Designing a Minibinder Against a DUF4365 Domain-Containing Protein

The target was a DUF4365 domain-containing protein from Burkholderiales, with this sequence: MVASKKDQNAIGERGESIFFTRITALHGPRPLFKPAFLGDKWAVADYAIELVGHPGRYFLVQVKATTNGVNAMGNLKAQVEHFRYQKLVNAWIPTYVVGVDDSTEEAYVCATRPLKGGLSSIKTSFPLRDPIVRQQLYDEVLAFWKKAAGKGRPWTSRLY
The binder was a 65-residue minibinder, and its starting sequence was: MDLEKYKKEVKEKSDDEAVELIYELIKESDTPEENDDLQELSGALFEKSGDIDYLIELSKAMNEK

Here is the predicted structure of the unmutated complex.
Amino acid sequence: MVASKKDQNAIGERGESIFFTRITALHGPRPLFKPAFLGDKWAVADYAIELVGHPGRYFLVQVKATTNGVNAMGNLKAQVEHFRYQKLVNAWIPTYVVGVDDSTEEAYVCATRPLKGGLSSIKTSFPLRDPIVRQQLYDEVLAFWKKAAGKGRPWTSRLY
Amino acid sequence: MDLEKYKKEVKEKSDDEAVELIYELIKESDTPEENDDLQELSGALFEKSGDIDYLIELSKAMNEK
């Protein structure tokens, strides 16, 4: 079933709303993250997310919503084509793809890493509604900013 | 450093002038506390300009120093 352009825009807008709800979820008295929409200023990522409590410490997120559910392996059918994915991988600061399942309203985080092609699917092991996942995301991004990062891609992630 | 003073200057200057200011401060910084302030100041430039590349490039400059 192929959605119209108008329907695809609505799915994308819902996906970003679901992402925003999940990423701003309270962790105790306040959220862990402060999102900023990048708009047209940066073509490949949708949001820069600041760590609450650490001004100027960001990671990037590309949101991908889908109505196509999961594949036989239980991975969400959210995709980033090769060219766009390589730009995300080559960003100097930590960068993630968040897949949104429109039907379940779940958002799943996936760290970018070198792949031969684009990103073809996203594990459902790291839902953003899980505070453990949000804490792990916060901690690994903070670790990047605390290290004297070398040239290339110094950041490591468990979220893939 | 006097972070609130420099945040005000970043808001008042053009984006190019603010970038130049922060680069000069990076050259002069020596302590972890100064680097923390400079990272926050780079974030302020991103917030003002809407251009994440400013934050990324300034962060790289601090790291490569």

The binder approached the target with two of its helices, helix 3 and helix 4. The target's site was mixed. Strand residues A36, A48 and L60 and loop residue L38 offered greasy surface, and Y58, W42, W92 and W145 added aromatic rings. Charge came from E50, R57 and K41, and the backbone was within reach at G56 and A149. In the starting model, helix 3 of the binder placed F46 on A36, L38, A48 and Y58, while its D36 formed a salt bridge with R57 and its E40 packed on P55. Helix 4 supplied most of the contacts with the tryptophans.

Every structure described here, and every gain, loss or tie, was a computational estimate and not a laboratory measurement. Each variant was compared with the parent sequence, meaning the best design so far, and a mutation was kept only if the variant was predicted to be better.

The first variant carried I52L. In the binder's helix 4, I52 packed on the target's L38 and W42. Versus the parent sequence, the I52L variant was probably a much weaker binder, so I52 stayed. The new leucine packed on W42 and L60 but no longer on L38, and the binder's F46 lost its contact with A36. Leucine is as greasy as isoleucine, so the difference in side-chain shape may have mattered here.

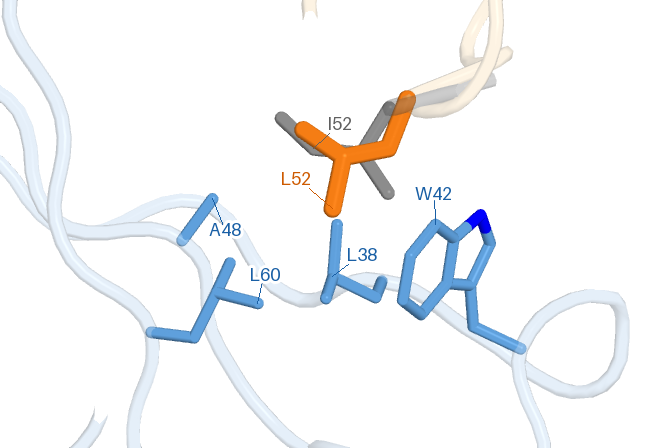
Binder mutation I52L, with the old side chain in gray, the new one in orange and target residues L38, W42, A48 and L60 in blue. In every panel, a dashed line is a polar contact in that particular model; the text follows the consensus of the predictions, so the two can differ.

E47L changed a helix 3 residue of the binder. E47 sat close to the target's E50, a residue of the same negative charge. With E47L, the binder was expected to bind far less tightly, and the mutation was dropped. The leucine made only slight contact with the target's A36 and Y58. It removed the clash of like charges, but probably offered the charged E50 nothing in return.

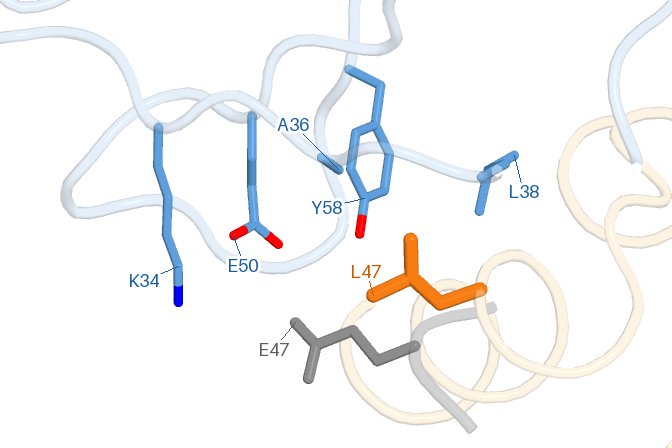
Binder mutation E47L, shown with target residues K34, A36, L38, E50 and Y58.

N35R was made at a helix 3 position where the binder's N35 had no steady contact with the target. Taken on its own, N35R appeared to favor binding in the predictions, and it was carried forward into the parent sequence. The arginine had no steady target contact either. Elsewhere, the binder's I52 gained packing on A48, while hydrogen bonds from S49 to K41 and from D53 to W42 were lost. These contacts do not clearly explain the gain.

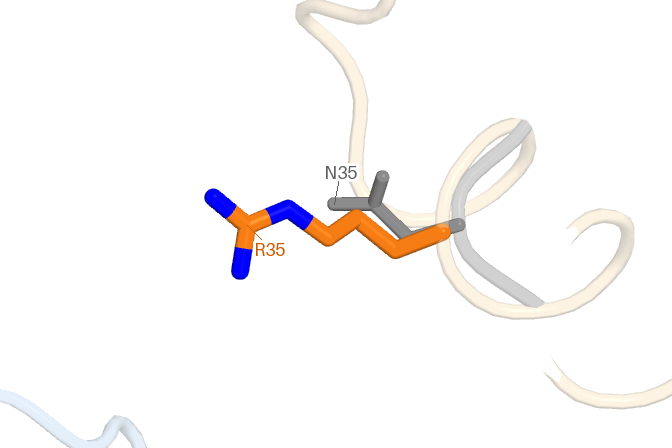
Binder mutation N35R, with no target residue close enough to be drawn.

E47K returned to the binder position facing the target's E50, where the parent sequence still had glutamate. Versus the parent sequence, the E47K variant was probably the stronger binder, and the lysine was kept alongside R35. K47 formed a salt bridge with E50, and the binder's D53 regained its hydrogen bond to W42. The likely reason is charge: a positive side chain suits E50 better than a negative or a greasy one.

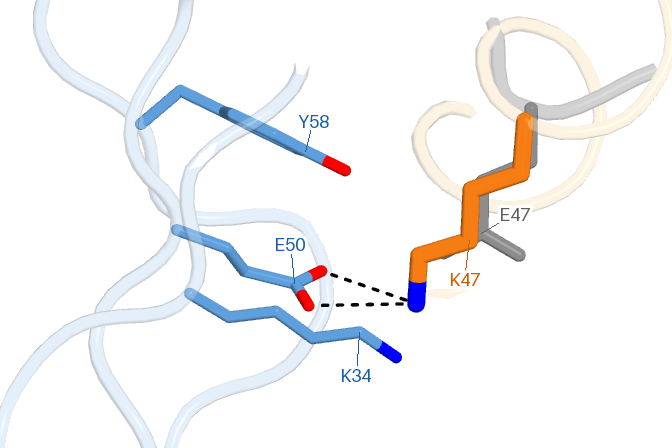
Binder mutation E47K, shown with target residues K34, E50 and Y58.

I56L was a swap between two greasy residues in the binder's helix 4, where I56 packed on the target's W42. With I56L, the binder was expected to bind less tightly, so the isoleucine stayed. The leucine touched both W42 and I93, one more residue than before, so the contacts do not account for the loss.

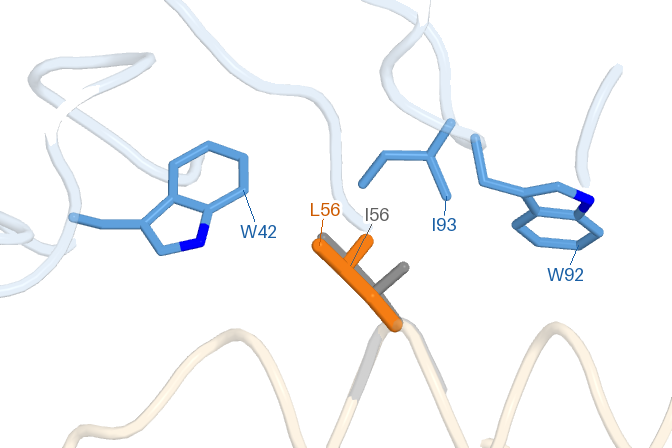
Binder mutation I56L, shown with target residues W42, W92 and I93.

E57K reversed a charge on helix 4 of the binder, at a residue with no steady target contact. Taken on its own, E57K appeared to disfavor binding strongly in the predictions, and it was not kept. The lysine made no steady contact either, so the interface gives no explanation. A position away from the contacts can still matter to the prediction.

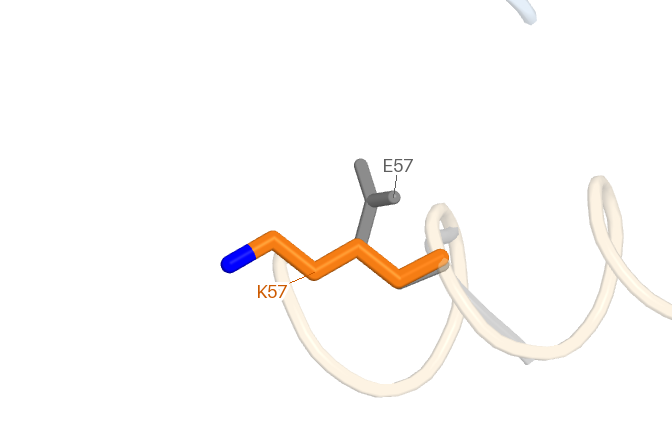
Binder mutation E57K, with no target residue close enough to be drawn.

G43A added a single methyl group to helix 3 of the binder, where G43 lay lightly against the target's G56 and Y58. Versus the parent sequence, the G43A variant was probably the weaker binder, and the glycine was retained. The alanine grazed E50 as well as G56 and Y58, without firm packing on any of them. There may be little room for a side chain here.

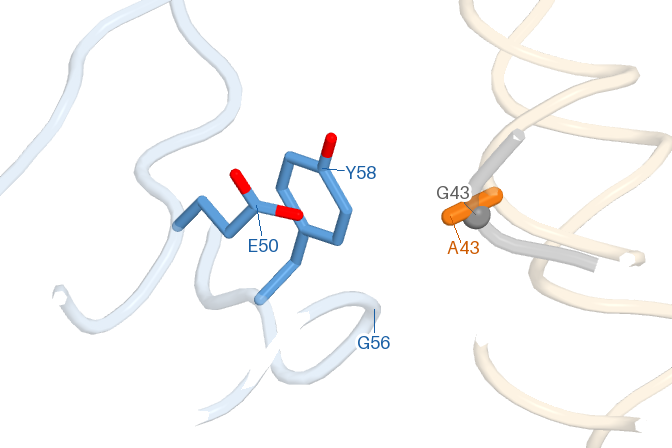
Binder mutation G43A, shown with target residues E50, G56 and Y58.

N63Q lengthened a polar side chain near the end of the binder's helix 4. N63 packed on the target's W92 and A148, its side chain hydrogen-bonded to the backbone of A149, and its own backbone hydrogen-bonded with that of G150. With N63Q, the binder was expected to bind just as tightly, which was no reason to replace the asparagine. Q63 kept the packing on W92 and A148 but lost both hydrogen bonds, so those bonds may contribute little to the predicted strength.

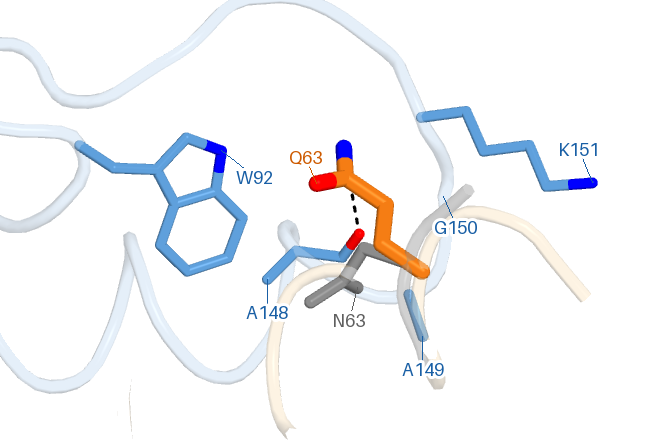
Binder mutation N63Q, shown with target residues W92, A148, A149, G150 and K151.

D53E kept the negative charge on helix 4 of the binder but lengthened the side chain. D53 had a hydrogen bond to the target's W42. Taken on its own, D53E appeared to be binding-neutral in the predictions, and the parent sequence kept its aspartate. E53 held the hydrogen bond and also packed on W42, while the binder's N63 lost its packing on A148. Keeping the same charge and the same bond probably explains the tie.

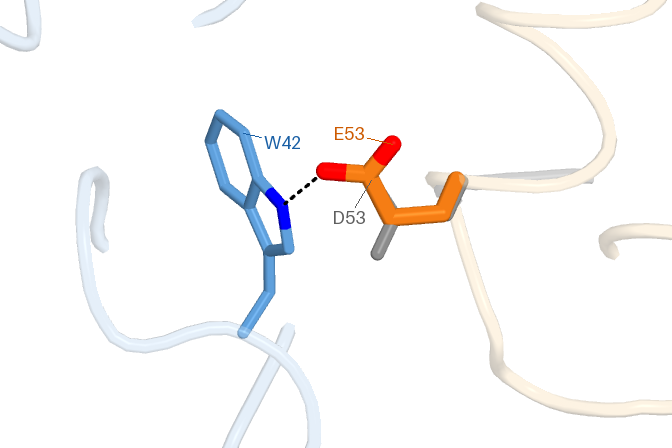
Binder mutation D53E, shown with target residue W42.

I52R put a long, charged side chain at the binder position that packed on the target's L38 and W42. Versus the parent sequence, the I52R variant was probably a much weaker binder, and I52 remained. The model did not settle on a reliable placement for this variant, so its contacts cannot be read. A charge is likely to be a poor match for such greasy surroundings.

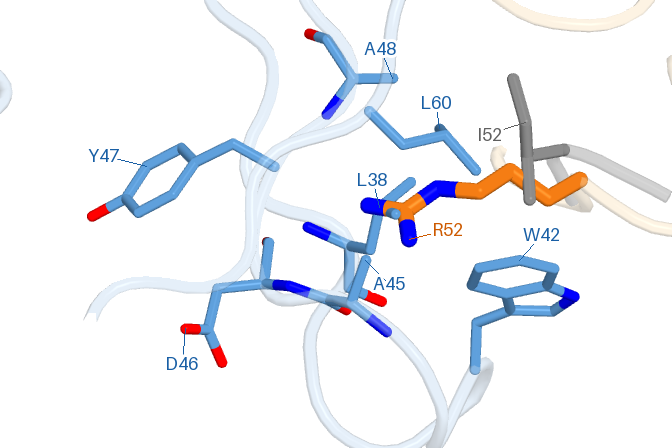
Binder mutation I52R, laid onto the earlier design's pose, with target residues L38, W42, A45, D46, Y47, A48 and L60.

N63L replaced the binder's asparagine with a greasy residue of similar size. As before, N63 packed on the target's W92 and A148 and had hydrogen bonds with the backbone at A149 and G150. With N63L, the binder was expected to bind less tightly, and the mutation was set aside. L63 still packed on W92 and A148 but lost both hydrogen bonds, while the binder's I52 gained packing on L60. N63Q lost the same bonds without a predicted penalty, so the lack of any polar group on leucine is the likelier problem.

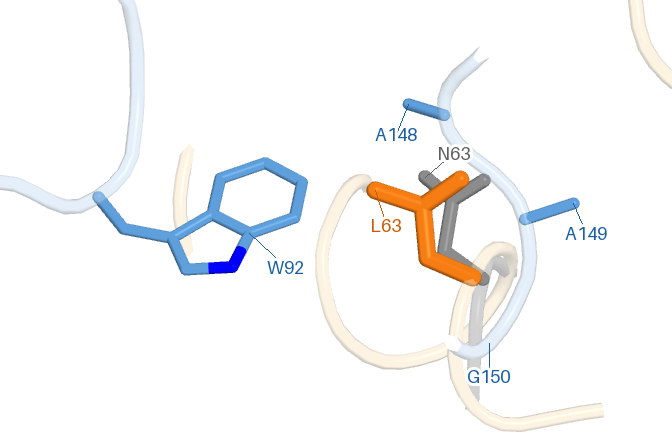
Binder mutation N63L, shown with target residues W92, A148, A149 and G150.

I56T made the binder's I56, which packed on the target's W42, smaller and more polar. Taken on its own, I56T appeared to disfavor binding in the predictions, so isoleucine was kept again. T56 packed on I93 instead of W42, and the binder's I52 picked up L60. Threonine's smaller greasy surface may be part of the reason.

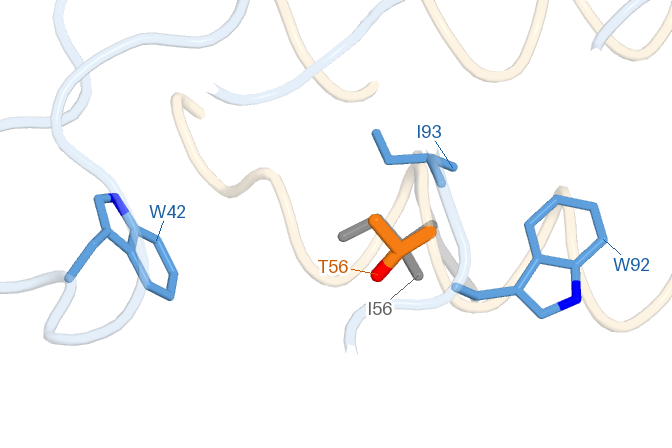
Binder mutation I56T, shown with target residues W42, W92 and I93.

L55K placed a positive charge in helix 4 where the binder's L55 packed on the target's Y58. Versus the parent sequence, the L55K variant was probably a much weaker binder, and L55 stayed. No trustworthy placement emerged from the model, so there are no new contacts to compare. Losing a greasy side chain beside an aromatic ring is a plausible cause.

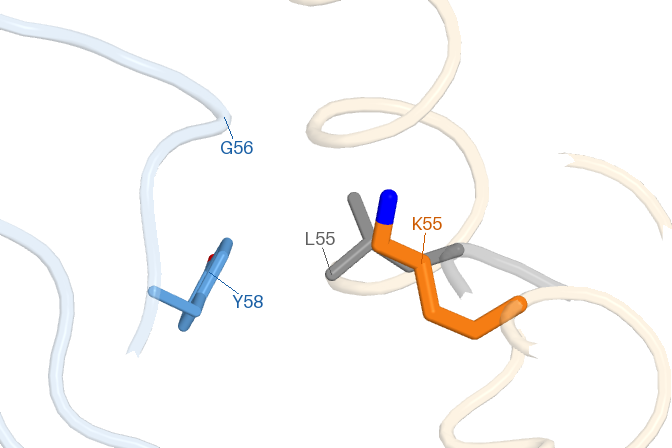
Binder mutation L55K, laid onto the earlier design's pose, with target residues G56 and Y58.

K60W exchanged a charged residue for a large aromatic one on the binder's helix 4, where K60 packed on the target's W92. With K60W, the binder was expected to bind less tightly, and the lysine was kept. W60 still packed on W92, and the binder's I52 gained L60. Nothing in these contacts explains the loss; a second aromatic ring beside W92 simply brought no predicted benefit.

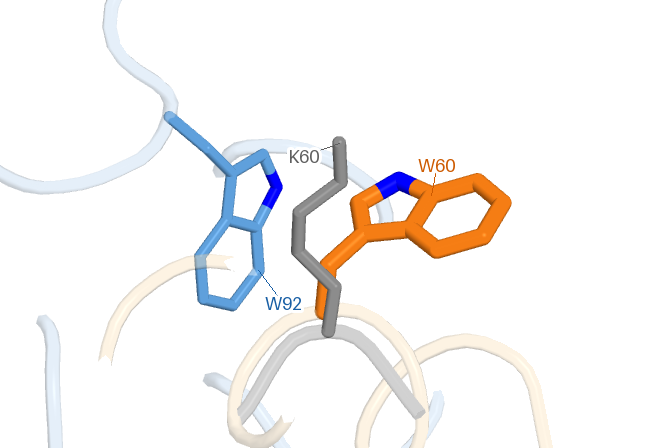
Binder mutation K60W, shown with target residue W92.

G43M tried a long, greasy side chain at the binder's helix 3 glycine, which lay lightly against the target's G56 and Y58. Taken on its own, G43M appeared to disfavor binding strongly in the predictions, and G43 was retained. The variant had no dependable modelled position. Together with the smaller loss predicted for G43A, this fits a spot with little space to spare.

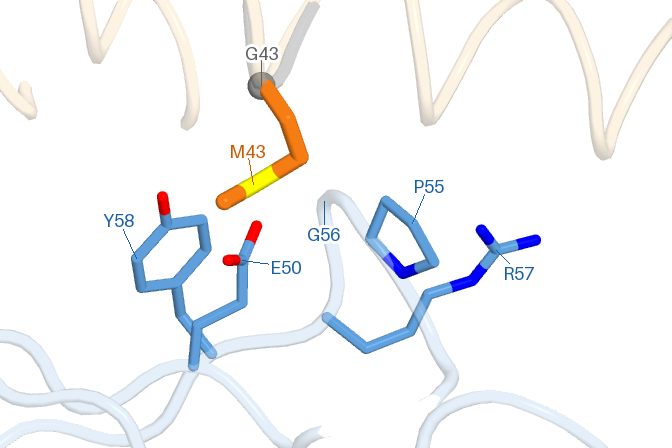
Binder mutation G43M, laid onto the earlier design's pose, with target residues E50, P55, G56, R57 and Y58.

N63Y put an aromatic ring with a polar hydroxyl at the binder position that met the target's W92 and A148 and bonded to the backbone at A149 and G150. Versus the parent sequence, the N63Y variant was probably an equally good binder, so asparagine was left in place. Y63 packed on W92 and W145 and made a side-chain hydrogen bond to the backbone of W145. Like glutamine, tyrosine keeps a polar group, which may be why both were tolerated.

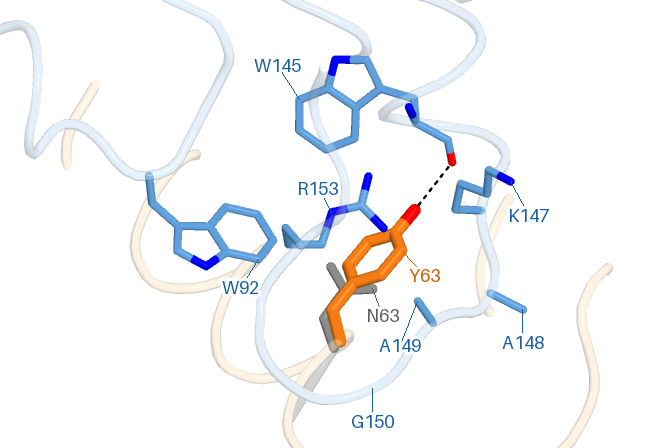
Binder mutation N63Y, shown with target residues W92, W145, K147, A148, A149, G150 and R153.

Q39L removed the polar end of a helix 3 side chain. The binder's Q39 hydrogen-bonded to the backbone of the target's G56 and packed on R57 and W145. With Q39L, the binder was expected to bind far less tightly, and Q39 was kept. L39 still packed on R57 and W145, but the hydrogen bond was gone, and the binder's N63 lost its packing on A148. The missing hydrogen bond is the likeliest reason.

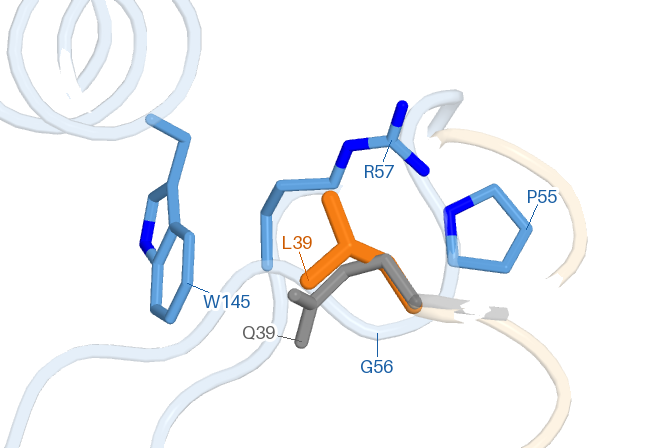
Binder mutation Q39L, shown with target residues P55, G56, R57 and W145.

S59T added a methyl group to helix 4 of the binder, where S59 packed on the target's W92 and W145. Taken on its own, S59T appeared to disfavor binding in the predictions, and the serine stayed. T59 packed on the same two tryptophans, and the binder's N63 gained a hydrogen bond to the backbone of A148. The contacts therefore do not explain the loss.

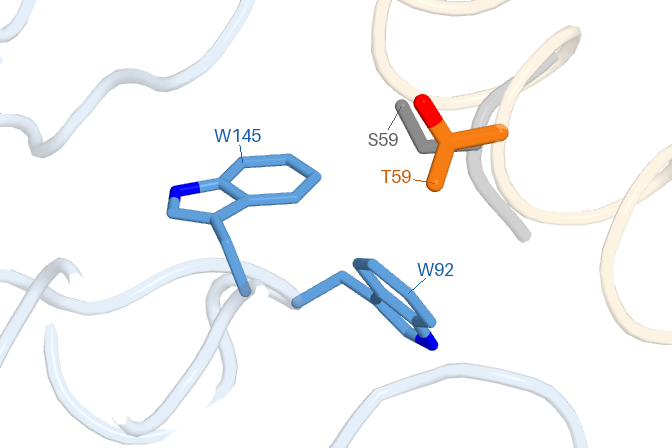
Binder mutation S59T, shown with target residues W92 and W145.

The overall best design was the starting sequence with N35R and E47K, predicted to bind better than the start: MDLEKYKKEVKEKSDDEAVELIYELIKESDTPEERDDLQELSGALFKKSGDIDYLIELSKAMNEK

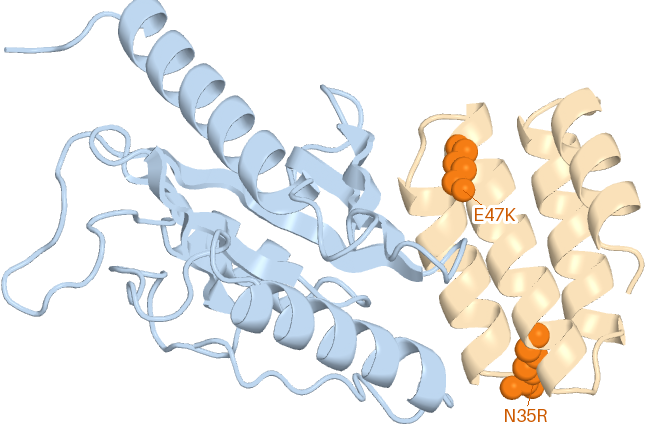
The whole final complex, with the target in pale blue, the binder in pale orange and the side chains that differ from the start as orange spheres.

What did this target want from a binder? The predictions favor a positive side chain at binder position 47, where lysine can pair with the target's E50; glutamate and leucine both did worse there. They favor greasy residues on helix 4 facing L38, W42 and Y58. Isoleucine was the best choice tried at 52 and 56, where even leucine was predicted to be weaker, and leucine at 55 should not become lysine.

Polar groups mattered too. Position 39 favors glutamine, which reaches the backbone of G56. Position 53 accepted either acidic residue, each bonded to W42. Position 63 tolerated asparagine, glutamine or tyrosine, but leucine was predicted to be weaker. Beside W92, the predictions favor keeping K60 and S59, although the contacts do not say why.

Position 43 is best left as glycine, since larger side chains were predicted to do worse. Away from the contacts, arginine at 35 was favored and lysine at 57 strongly disfavored, both for unclear reasons. D36, E40 and F46 were never varied, so their contacts with R57, P55 and the greasy patch around L38 are reasonable to preserve, but their importance remains untested.